Designing an antibody Fv against obscurin-like protein 1

The target is obscurin-like protein 1 from Percomorphaceae: MGDNKPGGIIAAAKNRLQVVRGLEDVEVPECESCTFEVTLNLAYIEGVWTRDGMQLKSKPNCRISMHGKKHSLILNRVALGDAGQFSFQANGIQTAGRLSVRGKVTQ

The starting Fv, with its heavy (H:) and light (L:) chains each numbered sequentially: VH: DVQLQESGPSLVKPSQTLSLTCSVTGDSFSSNDWSWIRKFPGNRLEYMGYVYSDGDTDYNPSLKSRISITRDTSKNQYYLDLNSVTTEDTATYYCANMAKYYWGQGTLVTVSA VL: DIVLTQSPATLSVTPGNSVSLSCRASQSVSNLLHWYQQKSHESPRLLIKYASTLLSGIPSRFSGSGSGTDFTLSINSVETEDFGMYFCQQLGTEPLTFGGGTKLEIK

Predicted starting complex, target first:
Amino acid sequence: MGDNKPGGIIAAAKNRLQVVRGLEDVEVPECESCTFEVTLNLAYIEGVWTRDGMQLKSKPNCRISMHGKKHSLILNRVALGDAGQFSFQANGIQTAGRLSVRGKVTQ
Amino acid sequence: DVQLQESGPSLVKPSQTLSLTCSVTGDSFSSNDWSWIRKFPGNRLEYMGYVYSDGDTDYNPSLKSRISITRDTSKNQYYLDLNSVTTEDTATYYCANMAKYYWGQGTLVTVSA
Amino acid sequence: DIVLTQSPATLSVTPGNSVSLSCRASQSVSNLLHWYQQKSHESPRLLIKYASTLLSGIPSRFSGSGSGTDFTLSINSVETEDFGMYFCQQLGTEPLTFGGGTKLEIK
């Protein structure tokens, strides 16, 4: 009988921050570029990028940017040491994807 | 630093299209997106929409049937077209980058017969 | 749309005194609220992001507090350069919306 409370609670939840398109696992050859992109349902919400739990900061070889609802991390000339679990976190949401780097081993 | 400058007509007649240009100068890496915001008489601000570097757009639903935001990367220019204007579209129009907090000086557009 | 109600509409103050400006949201926006200053014939300038984070280069006499629906911008010991319009802006629900502003003027 108490199941039928007014529905205002449900309506209030429809504008919560959500991941529309999250990170996926990728494999990239050594020395190629890699782009991670996240799309949120709200614009201009800053977040934090991590690799294996360690916060990443924007550098010439690891560019982090925000454009409207989209967040990008671009690695130029990927090295074997760049491999790991990448994540993006913002205001209680998270998405993650693994970067695997394919080396140029000939033996 | 990045600078933004709005340009276009200051007077537009009802039912016409309001067309504005935002010119961007400085080292901005033109891969950014750019927004249009307007301020009505009485200081009410309204976010209008933005265009991504690849040309995709995201508009305020209240304007979706009338608004077009486009870009010309060769000129570092961004454009606002607002169709079928009325006197209620009289406002100061700003171009802005809301991710990096750059705003133009604004241009007043009056819509009157 | 989320309505942001700023009060008072006009605040007259003698330089050296401290003030608090209010912004109230019609529903919770968490900490997703920015404060801007706009002086006559100038571009808006961001002062505080995400309710309480002071931007680099903004004097420490500015501070922000609040979450949910009630937010405050405080200016400790107002200086003559602080007079102008102050707007709050929310990012917690689309479309992005702004408050009606508070005019800070010399008494």

Every structure and binding outcome here is a computational prediction, and none comes from an assay.

Step 1. What does the replacement L:G92T do to the binding of the starting design, the first template?

Prediction: It greatly impairs binding. L:Gly92 in CDR-L3 only grazes target Asn15 and Leu42, yet with threonine there the complex cannot be modelled reliably. The position may lack room for a side chain. The template is unchanged.

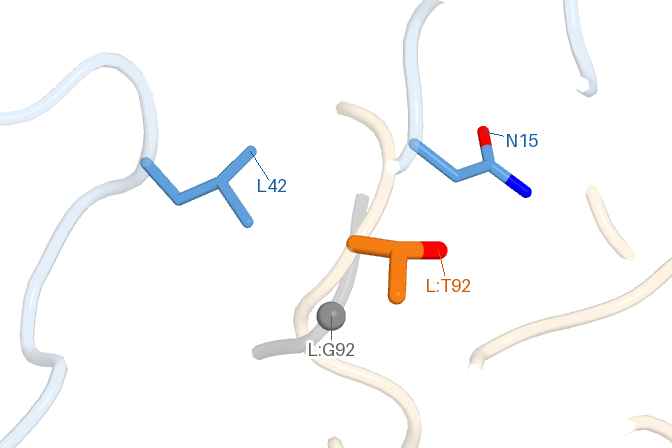
L:G92T beside target Asn15 and Leu42, with the old side chain gray, the new one orange and target residues blue. The close-ups each come from a single predicted structure, whose polar contacts are dashed; a bond that most other predictions lack is treated as absent in the text.

Step 2. Does L:L32F/L:T93S damage binding to the target?

Prediction: It doesn't; binding improves. In CDR-L1, L:Leu32 rests against target Ile45 and Asn91, and the larger phenylalanine also reaches Leu17 and Leu42, covering more hydrophobic surface. In CDR-L3, L:Ser93 hydrogen-bonds to target Asn15, where threonine only made a packing contact. Either replacement could account for the gain, and both enter the template.

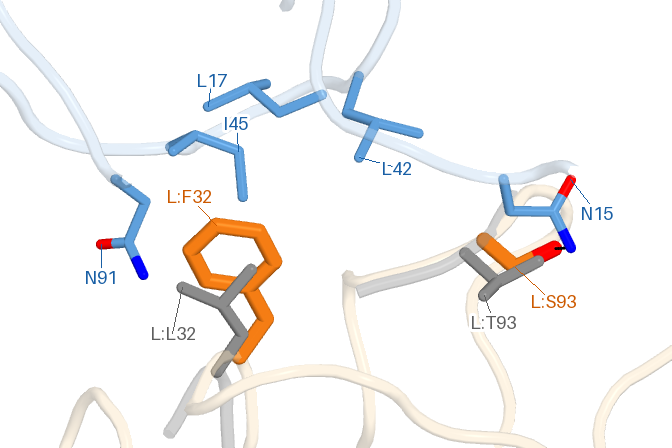
L:L32F/L:T93S with target Asn15, Leu17, Leu42, Ile45 and Asn91.

Step 3. Would you expect H:M98W to help this binder engage the target?

Prediction: No, it should severely hinder engagement. H:Met98 in CDR-H3 lies against target Tyr44, and the tryptophan variant has no dependable binding mode. A flexible methionine can probably fit around the tyrosine where a bulky, rigid indole cannot. Methionine stays.

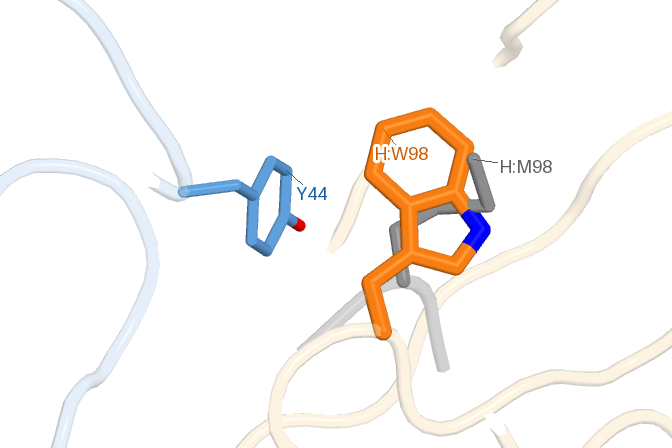
H:M98W with target Tyr44.

Step 4. Is the L:G92P variant affinity-enhancing, affinity-reducing or neutral?

Prediction: Strongly affinity-reducing. Glycine's faint contact with target Asn15 and Leu42 gives way to a complex too uncertain to interpret. Proline adds bulk and restricts the backbone, and either might distort CDR-L3. It is discarded.

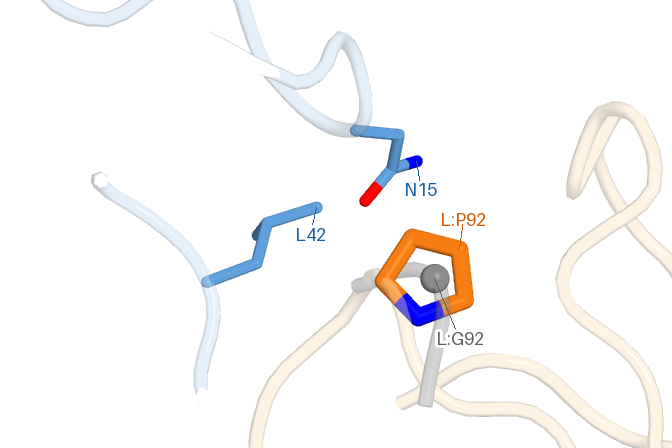
L:G92P with target Asn15 and Leu42.

Step 5. What's the binding verdict on L:S93Q?

Prediction: Indifferent, with no real change. L:Ser93 hydrogen-bonds to target Asn15, whereas the longer glutamine merely brushes Asn15 and Leu42. That bond therefore seems to contribute little. The template keeps serine.

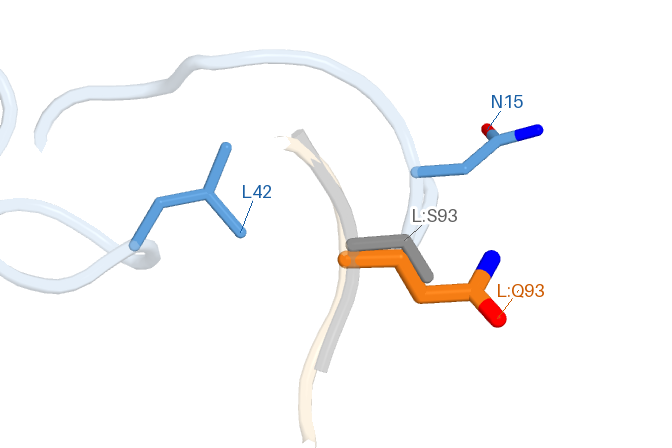
L:S93Q with target Asn15 and Leu42.

Step 6. What does L:Y50V do to binding?

Prediction: It leaves binding about the same. L:Tyr50 in CDR-L2 hydrogen-bonds to the backbone of target Tyr44 and Glu46 and leans on Ile45 and Glu46. Valine makes no lasting contact, and the bond from L:Asn31 to target Asn91 also disappears. The contacts do not explain why these losses cost so little. Tyrosine is retained.

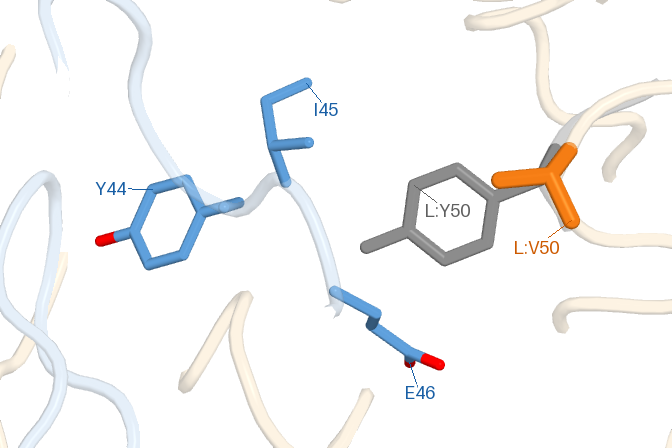
L:Y50V with target Tyr44, Ile45 and Glu46.

Step 7. Does L:G92S damage binding to the target?

Prediction: It does; binding suffers badly. Even a small serine, in place of the glycine that skims target Asn15 and Leu42, leaves no trustworthy complex. Together with threonine and proline, this suggests that the loop needs either glycine's tiny size or the backbone angles it permits. Glycine stays.

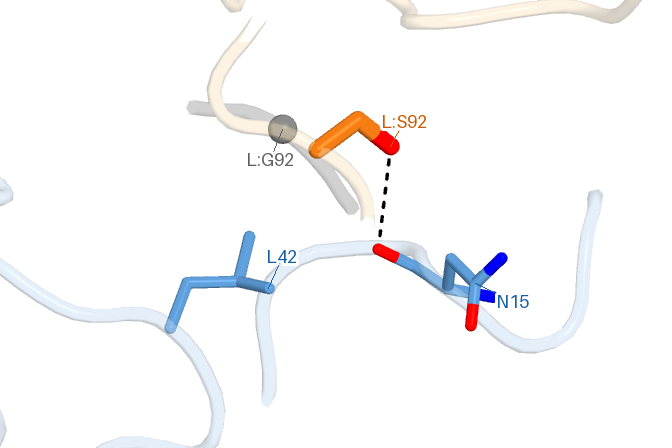
L:G92S with target Asn15 and Leu42.

Step 8. Would you expect H:A99V to help the binder engage the target?

Prediction: Yes, it should help. In the template, H:Ala99 of CDR-H3 touches target Tyr44, and valine extends that contact to Met66. The added nonpolar packing plausibly outweighs the losses at H:Tyr52, which gives up its contact with target Gly68 and its hydrogen bond to the Lys69 backbone. H:Val99 joins the template.

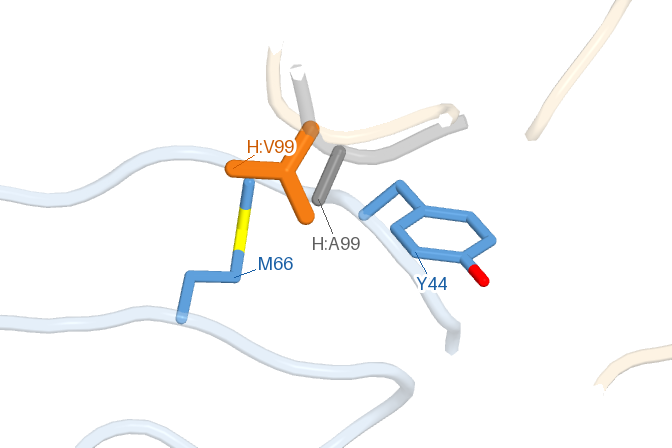
H:A99V with target Tyr44 and Met66.

Step 9. How would you classify L:G92W/L:E94Y: affinity-enhancing, affinity-reducing or neutral?

Prediction: Affinity-reducing, by a wide margin. The pair puts a large ring at the glycine near target Asn15 and Leu42 and removes the charge that lets L:Glu94 form a salt bridge with target Lys69. No reliable complex emerges. Earlier steps make the glycine a likely cause, but the two CDR-L3 effects cannot be separated. Neither replacement is kept.

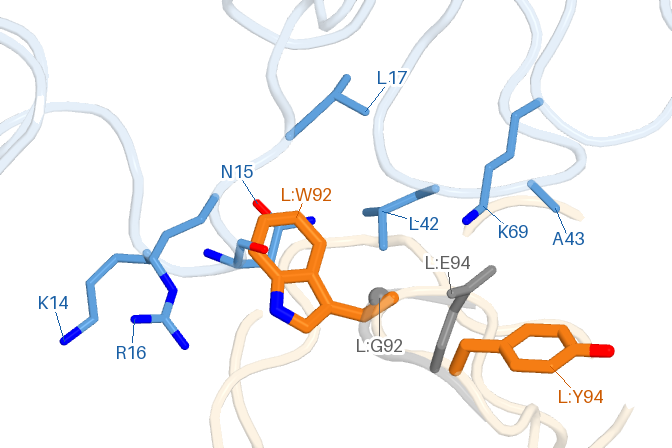
L:G92W/L:E94Y laid onto the template's pose, near target Asn15, Leu42 and Lys69.

Step 10. What's the binding verdict on H:Y50H?

Prediction: Unfavorable, with much weaker binding. H:Tyr50 in CDR-H2 sits against target Gly68. Histidine instead touches and hydrogen-bonds to target Tyr44, while L:Leu91 gains contact with Ile45. These gains do not explain the drop, though the smaller, more polar ring may cover Gly68 poorly. Tyrosine remains.

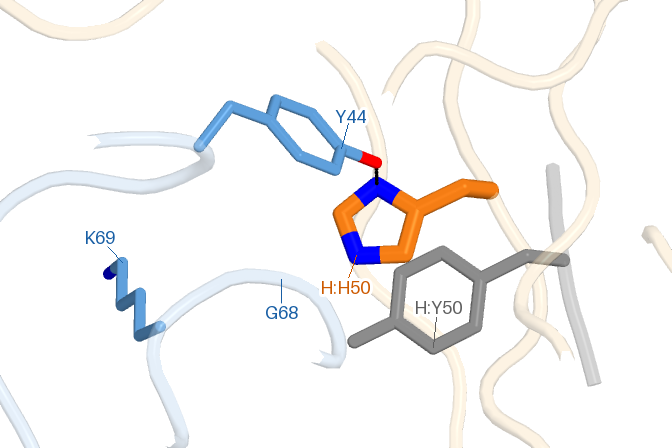
H:Y50H with target Tyr44, Gly68 and Lys69.

Step 11. What does H:V99H/L:F32I do to binding?

Prediction: It impairs binding. H:His99 keeps valine's contacts with target Tyr44 and Met66, reaches His67 and Gly68, and bonds to the Gly68 backbone. L:Ile32 retains target Ile45 and Asn91 but loses Leu17 and Leu42. Elsewhere, H:Tyr47 and L:Tyr50 gain packing, while H:Asp33 and L:Tyr50 lose hydrogen bonds to target Tyr44. The cost could come from the uncovered leucines or the disturbance around Tyr44. The template stands.

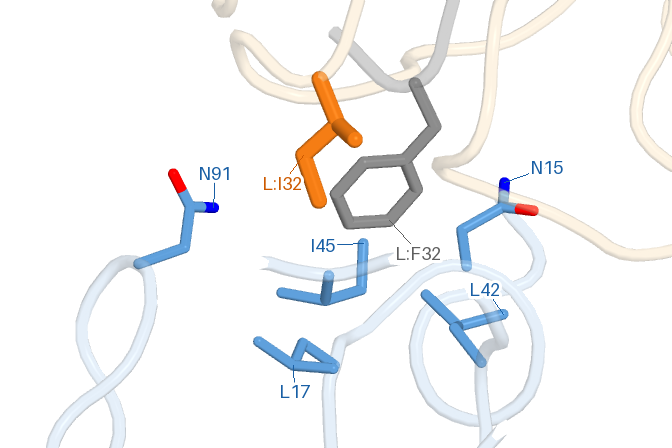
L:F32I with target Asn15, Leu17, Leu42, Ile45 and Asn91.

Step 12. Does H:Y101N/L:L96Y damage binding to the target?

Prediction: It does; binding suffers greatly. In the template, H:Tyr101 of CDR-H3 only brushes target Glu46, and L:Leu96 of CDR-L3 lies against Tyr44. The variant cannot be placed on the target with confidence. Crowding of Tyr44 by the new ring is plausible, but neither replacement is tested alone. Both are dropped.

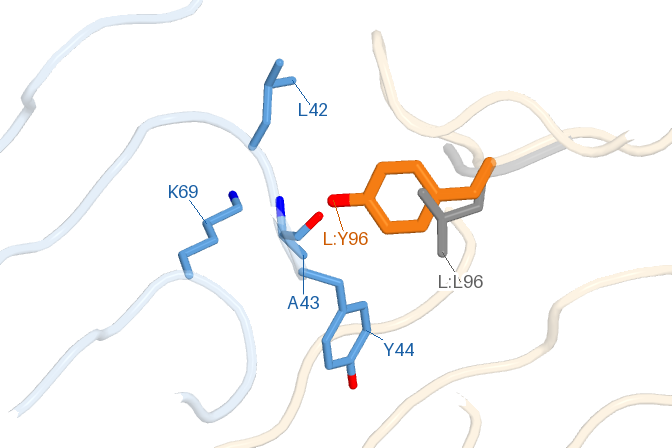
L:L96Y laid onto the template's pose, with target Leu42, Ala43, Tyr44 and Lys69.

Step 13. Would you expect L:L91M/L:S93R to help the binder engage the target?

Prediction: No, it should hinder engagement sharply. L:Leu91 in CDR-L3 presses on target Tyr44, whereas methionine only skims the stretch from Leu42 to Ile45. L:Ser93, which in this template just grazes target Leu42, becomes an arginine resting on Asn15. Looser packing on Tyr44 or the added positive charge may be responsible. Neither is carried forward.

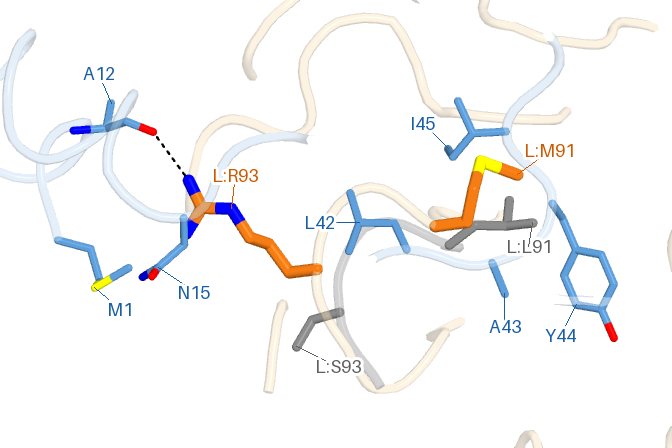
L:L91M/L:S93R near target Asn15, Leu42, Ala43, Tyr44 and Ile45.

Step 14. Is the H:Y50R variant affinity-enhancing, affinity-reducing or neutral?

Prediction: Strongly affinity-reducing. The ring that lies on target Gly68 is gone, and no credible complex is found. Arginine would bring positive charge near target Lys69, and together with histidine it suggests that this site prefers a large, uncharged aromatic ring. The template keeps tyrosine.

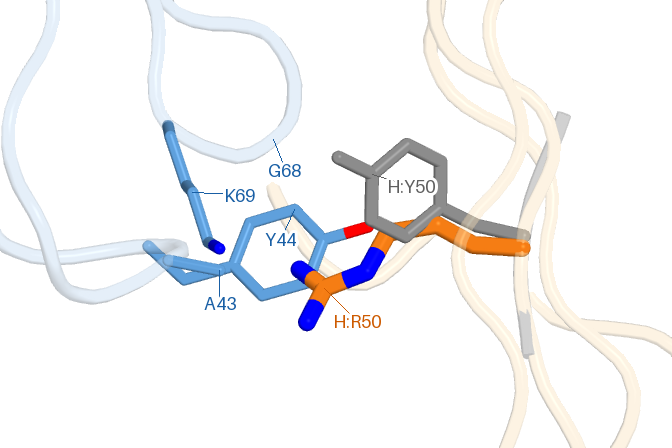
H:Y50R laid onto the template's pose, with target Ala43, Tyr44, Gly68 and Lys69.

Step 15. What's the binding verdict on L:E94D?

Prediction: Indifferent, with binding much as before. Glutamate and the shorter aspartate both form a salt bridge with target Lys69, so the flexible lysine seems able to meet an acid of either length. L:Glu94 stays.

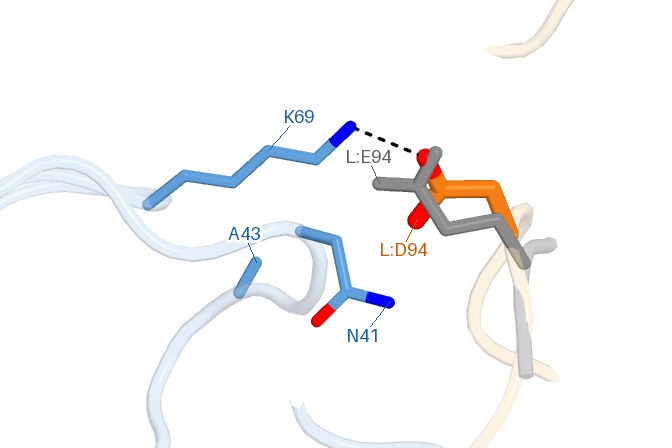
L:E94D with target Asn41, Ala43 and Lys69.

Step 16. What does H:Y52I do to binding?

Prediction: It enhances binding. H:Tyr52 in CDR-H2 contacts target His67, and isoleucine contacts both His67 and Lys70, although L:Leu96 loses its packing on Tyr44. A compact aliphatic side chain may fit better between the histidine ring and the lysine's hydrocarbon stem. H:Ile52 enters the template.

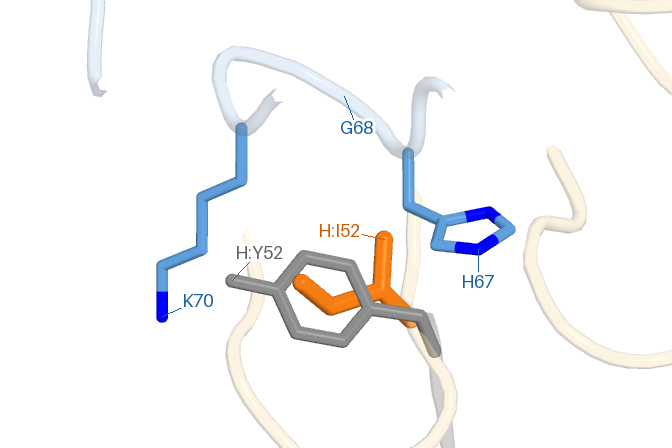
H:Y52I with target His67, Gly68 and Lys70.

Step 17. Does H:Y50F/H:I52E damage binding to the target?

Prediction: It does; binding suffers. H:Phe50 keeps the contacts that tyrosine now makes with target Tyr44 and Gly68. H:Glu52 still touches target His67 and trades packing on Lys70 for a salt bridge. H:Asp33 gains a hydrogen bond to His67, but H:Asn32 loses contact with that residue and H:Ser35 loses its bond to Tyr44. The missing hydroxyl or the cost of partly burying an acid could be at fault. The template is unchanged.

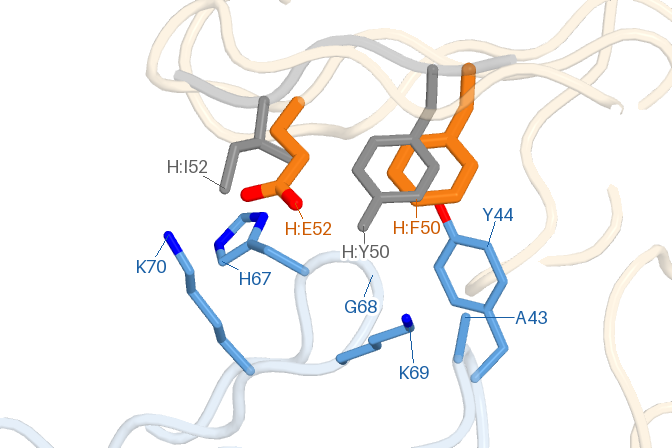
H:Y50F/H:I52E near target Tyr44, His67, Gly68 and Lys70.

Step 18. Would you expect H:I52V to help the binder engage the target?

Prediction: No, engagement seems unaffected. Valine keeps the contact with target His67 but no longer reaches Lys70. This suggests that a compact, branched side chain beside His67 matters more than touching the lysine. Isoleucine is retained.

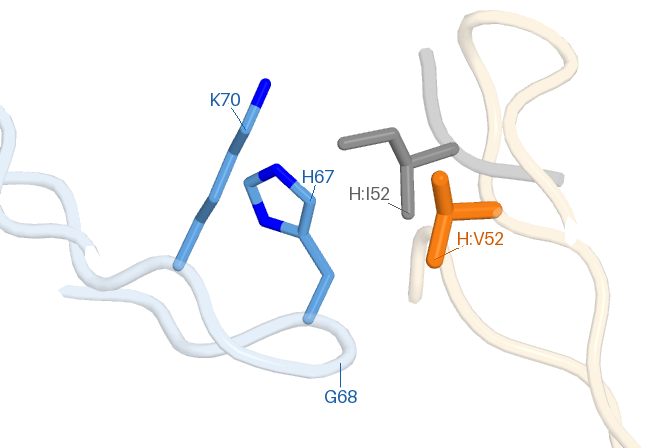
H:I52V with target His67, Gly68 and Lys70.

The best design overall is the template from step 16, which carries H:Y52I/H:A99V/L:L32F/L:T93S. It is predicted to bind far better than the starting Fv, and its interface is modelled with confidence.

Its sequence: VH: DVQLQESGPSLVKPSQTLSLTCSVTGDSFSSNDWSWIRKFPGNRLEYMGYVISDGDTDYNPSLKSRISITRDTSKNQYYLDLNSVTTEDTATYYCANMVKYYWGQGTLVTVSA VL: DIVLTQSPATLSVTPGNSVSLSCRASQSVSNFLHWYQQKSHESPRLLIKYASTLLSGIPSRFSGSGSGTDFTLSINSVETEDFGMYFCQQLGSEPLTFGGGTKLEIK

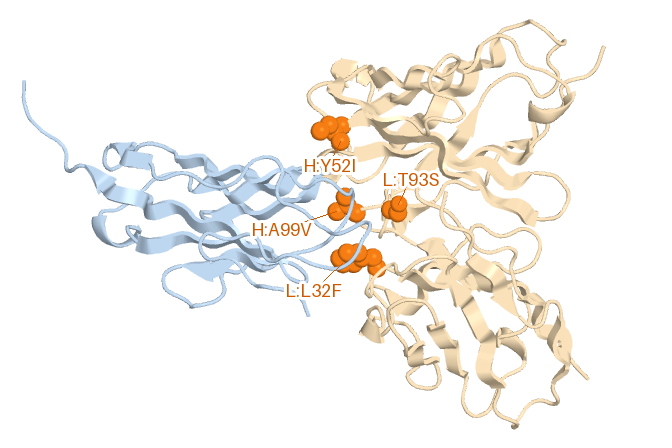
The whole final complex, with the target pale blue, the binder pale orange and the side chains that differ from the start as orange spheres.

The predictions favor a binder that surrounds target Tyr44, with H:Tyr50, H:Met98, H:Val99 and L:Leu91 packing against it and H:Asp33 and H:Ser35 supplying hydrogen bonds. Valine at H:99 also reaches target Met66, and isoleucine or valine at H:52 suits His67. Phenylalanine at L:32 covers target Leu17, Leu42 and Ile45 and appears favored, though it is only ever changed alongside another residue.

Around this core, the modelled charges are complementary: H:Asp54 and H:Asp56 meet target Lys70, H:Asp58 and either acid at L:94 meet Lys69, and L:Lys49 meets Glu46. There is some latitude at L:93, which accepts glutamine, and at L:50, which accepts valine.

The predictions most clearly disfavor replacing L:Gly92, putting tryptophan at H:98, and putting histidine or arginine at H:50. Paired replacements also counsel caution at L:Leu91, L:Leu96 and H:Tyr101, and with histidine at H:99 or glutamate at H:52. A new hydrogen bond or salt bridge is no guarantee of a predicted gain here, and the favored designs adjust nonpolar packing while keeping the fit around target Tyr44 largely intact.